Biochemist: The target is a bacterial DUF3179 domain-containing protein, possibly a single domain of it.

Target sequence: MSVATLAAMSSVPELLRRFQARCLPSPATEGRGSVFEQRGEIRLKPDSSWMPFWAEQWMAADRVAFCWHARVKMAPLVTGVVEDAFDGEHGRLDAKIWGVFPIAHGRGLEVDRGEAQRYLAEIPWNPAAISDNPDLHFGEGSDGPIRVFYRDAETYVDLRFDDEGDIVGVFSRSRTRDGERLPWEGVFGGYADMGGVRVPTHAEVSWHLPTGPFCYWRAALTRFAWRS

Starting minibinder: HETALELIARFPATLSVFFANDNRTEDEHKEMGDFALDFADALAKFAQAEDAGDKEGMKKYLSKAKRIADDFQQFVKENN

Structural biologist: Every structure and outcome here is computed, with binding judged from predicted interfaces rather than measured.

Biochemist: The first mutant is A44I. In helix 2 of the binder, A44 rests against target A75.

Structural biologist: Predicted affinity falls sharply. The model can no longer place the binder reliably, which suggests too little room for a branched side chain.

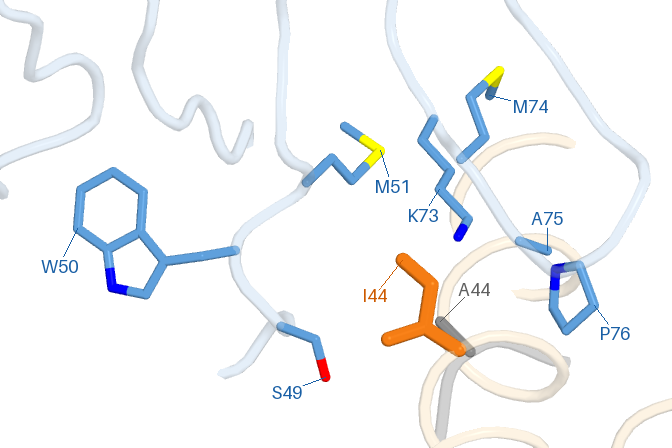
A44I near target M74, A75 and P76, with the old side chain gray, the new one orange and target residues blue. These views use one predicted model apiece and draw its polar contacts as dashes; the discussion ignores those that don't recur across predictions.

Biochemist: What about L43M? That helix 2 leucine only grazes target A75 and V78.

Structural biologist: The swap is computed to be strongly unfavorable, with no dependable binding arrangement. Such light contacts don't explain it; perhaps leucine supports the binder's own fold.

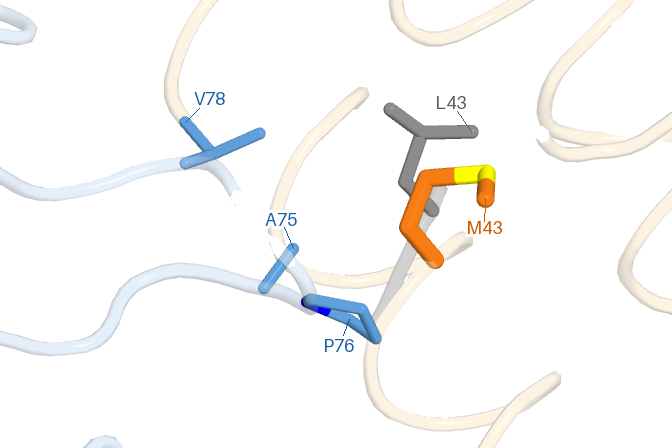
L43M beside target A75, P76 and V78.

Biochemist: S63G changes a helix 3 serine that has no stable contact with the target.

Structural biologist: Predicted affinity stays about level. Glycine makes no lasting contact either, and we keep serine.

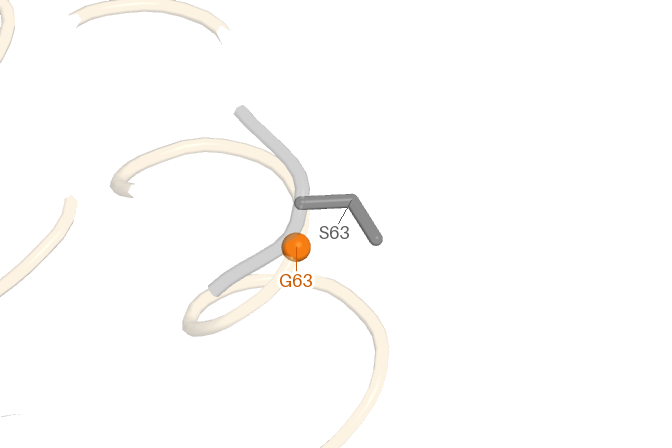
S63G, with no target residue close enough to draw.

Biochemist: In helix 2, A47 lies against target P76. How does A47I fare?

Structural biologist: It is far less likely to bind, by the model, and its position on the target becomes uncertain. Isoleucine probably crowds the proline ring.

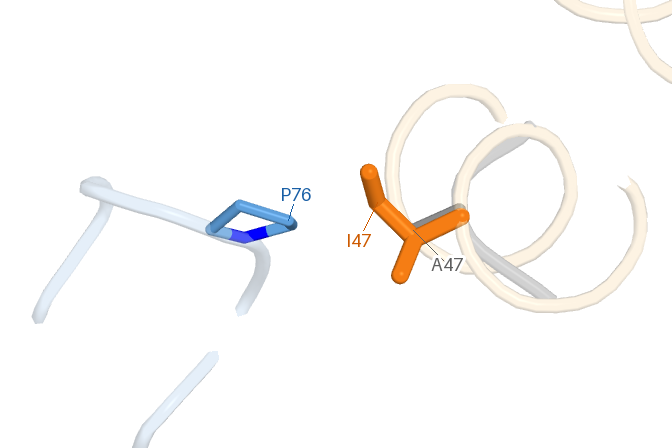
A47I next to target P76.

Biochemist: L5W replaces a helix 1 leucine that brushes target L77.

Structural biologist: Predicted affinity drops steeply, and no trustworthy complex emerges. The bulky indole may not fit, though so faint an original contact says little about the cause.

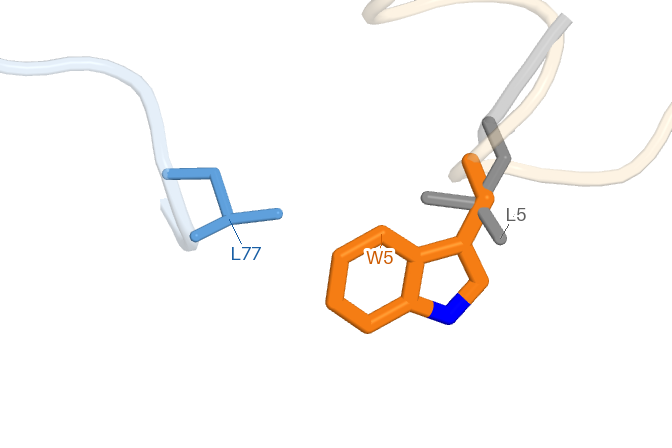
L5W next to target L77.

Biochemist: A40P puts proline into helix 2, where alanine meets target M74.

Structural biologist: That is computed to be favorable, and it becomes the working design. P40 touches both M74 and V78 of the target. Binder F11 gains target V78 and I97, while binder L15 loses target W98 and binder L37 loses target I103. Proline often strains helices, but here it may reseat the binder against the hydrophobic surface.

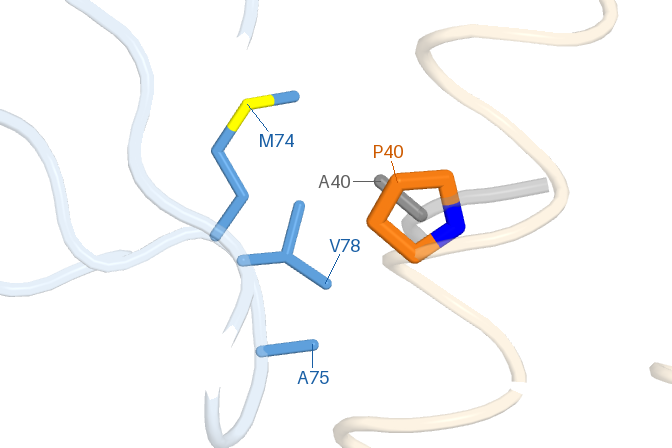
A40P among target M74, A75 and V78.

Biochemist: Then P40V, replacing that ring against target M74 and V78?

Structural biologist: Predicted affinity falls. Valine touches only M74, and the other contacts revert to their pattern with alanine. Proline's shape or backbone constraint seems to matter beyond hydrophobicity, so it stays.

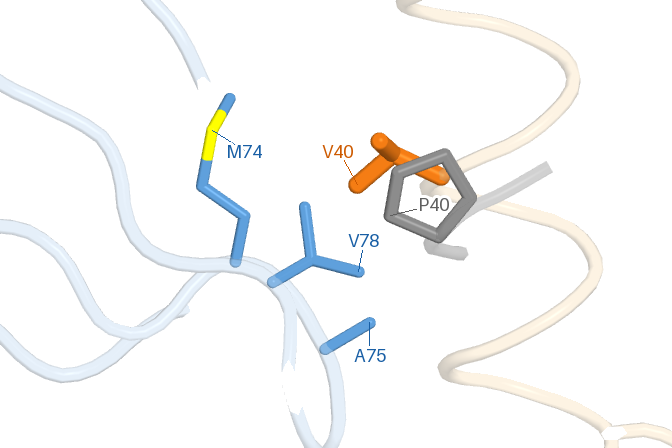
P40V among target M74, A75 and V78.

Biochemist: M32I alters a helix 2 methionine that leans on target I103.

Structural biologist: By the model, binding becomes much less likely. Isoleucine holds no steady target contact, probably because it lacks methionine's reach.

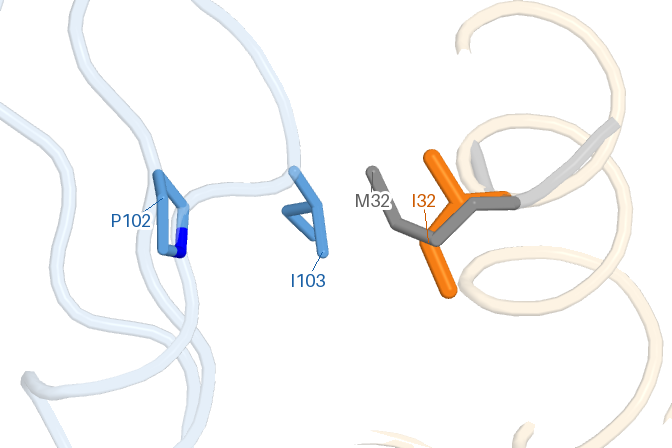
M32I near target P102 and I103.

Biochemist: A47S returns to the binder alanine facing target P76.

Structural biologist: Predicted affinity rises, so S47 joins P40 in the working design. Serine still sits against P76. Being small, it presumably fits where isoleucine cannot, but the contacts don't reveal why it beats alanine.

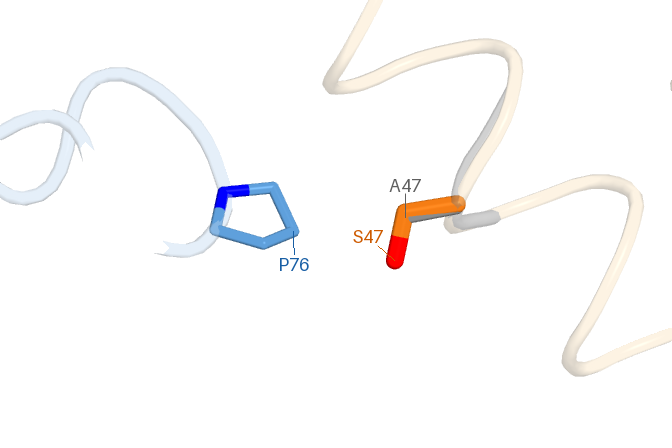
A47S next to target P76.

Biochemist: And S16W? This helix 1 serine only skims target F101.

Structural biologist: It is computed to be unfavorable. Tryptophan also just skims F101, so it apparently adds bulk without useful aromatic packing.

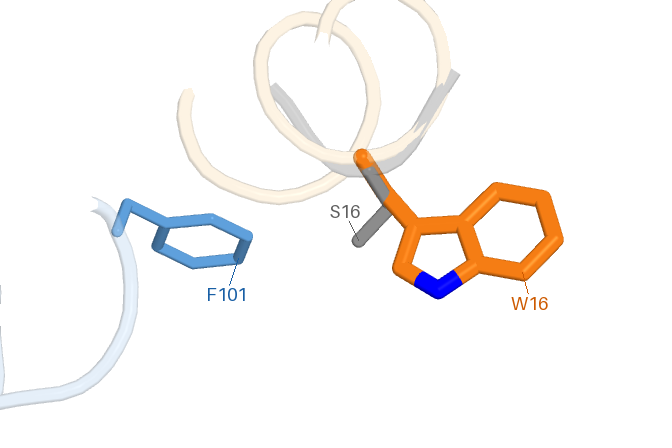
S16W near target F101.

Biochemist: P12R swaps the helix 1 proline that nestles against target W98 and F101.

Structural biologist: This mutant is more likely to bind, by the model, and R12 enters the working design. Arginine keeps both contacts. Binder I8 gains target V78 and W98, while binder F11 loses W98. The long side chain may lie well along the aromatic rings, or removing proline may relax the helix.

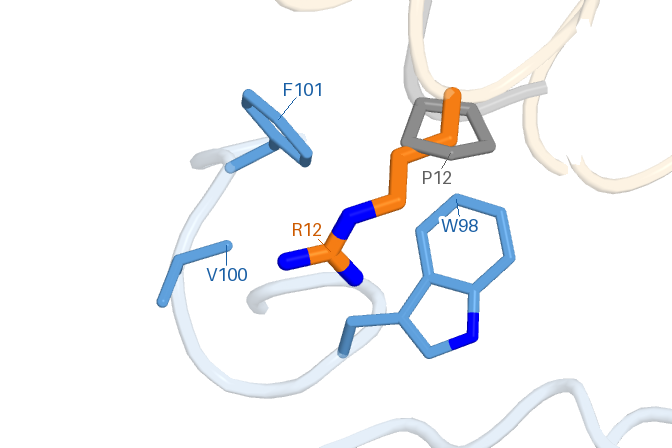
P12R beside target W98, V100 and F101.

Biochemist: How about M32F, again at the methionine on target I103?

Structural biologist: Predicted affinity declines, although phenylalanine keeps that contact. Taken with isoleucine, this suggests the site prefers a long, flexible chain to a branched or rigid one.

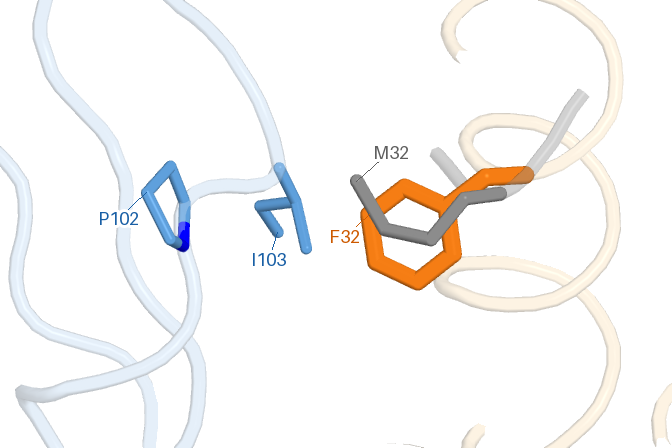
M32F near target P102 and I103.

Biochemist: Q48N shortens a helix 2 glutamine that hydrogen-bonds to target S49.

Structural biologist: The swap is computed to be roughly neutral. Asparagine hardly reaches S49, so that hydrogen bond seems to contribute little. We retain glutamine.

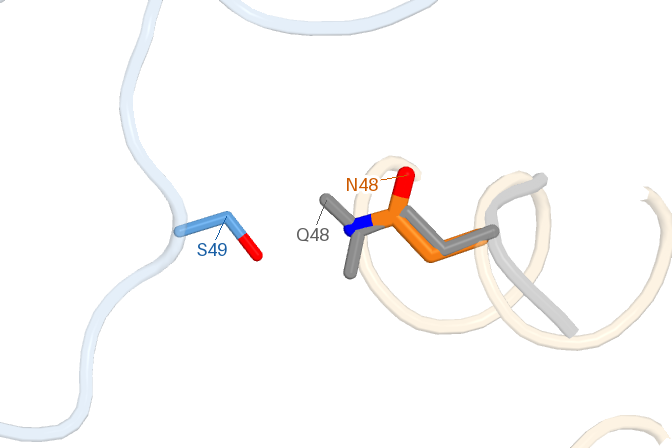
Q48N next to target S49.

Biochemist: Binder K45, in helix 2, hydrogen-bonds to the backbone of target D47. What does K45H do?

Structural biologist: Predicted affinity hardly moves. Histidine gives up the bond and settles against target S48 and S49, perhaps an even trade. Lysine stays.

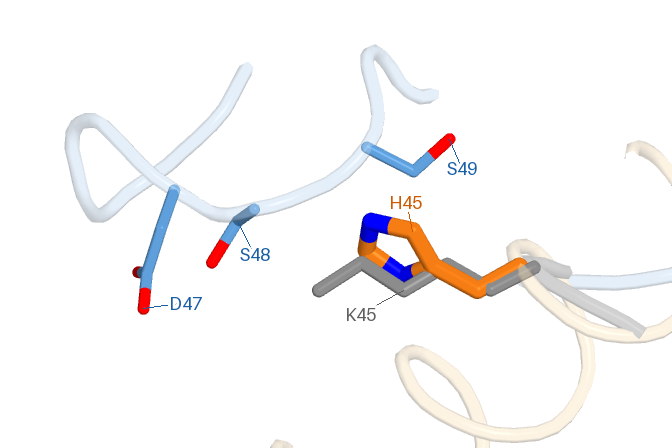
K45H beside target D47, S48 and S49.

Biochemist: A36Q changes another helix 2 residue in contact with target I103.

Structural biologist: That is computed to be highly unfavorable. Glutamine still touches I103, but binder M32 no longer does. The larger, polar side chain probably disrupts this hydrophobic packing.

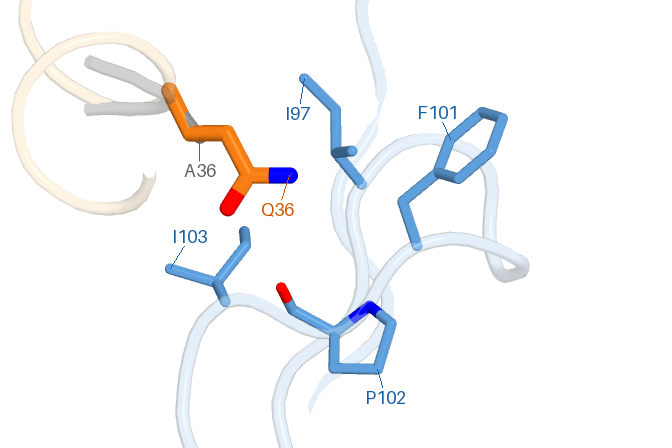
A36Q among target I97, F101, P102 and I103.

Biochemist: R12Q replaces the helix 1 arginine lying on target W98 and F101.

Structural biologist: It is about as likely to bind, by the model. Glutamine keeps only W98, and binder F11 regains that tryptophan too. Positive charge therefore looks dispensable, and the earlier gain may owe more to replacing proline. We keep R12.

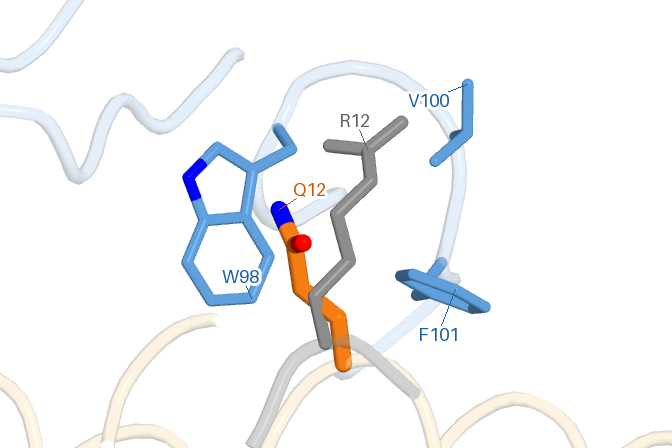
R12Q beside target W98, V100 and F101.

Biochemist: Which design comes out best overall?

Structural biologist: The one carrying P12R+A40P+A47S. Its predicted affinity is far above the starting design's, and its interface is modelled with confidence.

Final sequence: HETALELIARFRATLSVFFANDNRTEDEHKEMGDFALDFPDALAKFSQAEDAGDKEGMKKYLSKAKRIADDFQQFVKENN

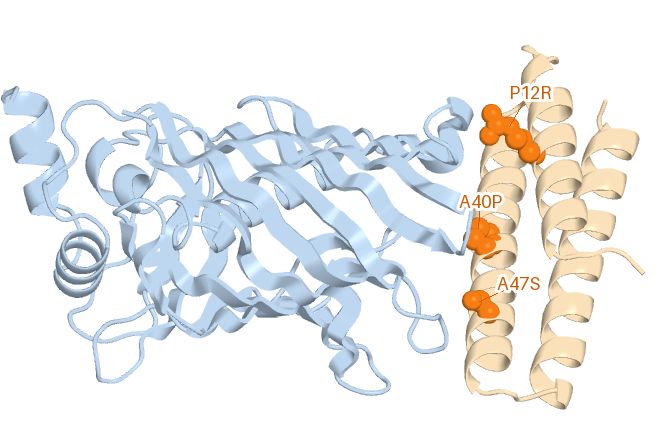
The whole final complex, target pale blue and binder pale orange, with side chains that differ from the start as orange spheres.

Biochemist: So what does this target want from a binder?

Structural biologist: The predictions favor a close fit to its hydrophobic strands and loops. From helix 1, binder L5, I8, R12, L15 and F19 cover target L77, V78, W98, F101 and P102. These are all nonpolar except position 12, where arginine and glutamine serve similarly.

In helix 2, the model prefers flexible methionine at 32 and alanine at 36 against target I103, proline at 40 against target M74 and V78, alanine at 44 against target A75, and serine at 47 against target P76. Leucine is preferred to methionine at 43.

Among the polar contacts, binder D38 forms a salt bridge with target K45, and binder D41 hydrogen-bonds to the backbone of target S49, though neither is tested by a swap. Binder positions 45 and 48 tolerate the polar alternatives tried. Above all, the predictions argue against added bulk: tryptophan at binder 5 or 16, glutamine at 36, and isoleucine at 44 or 47.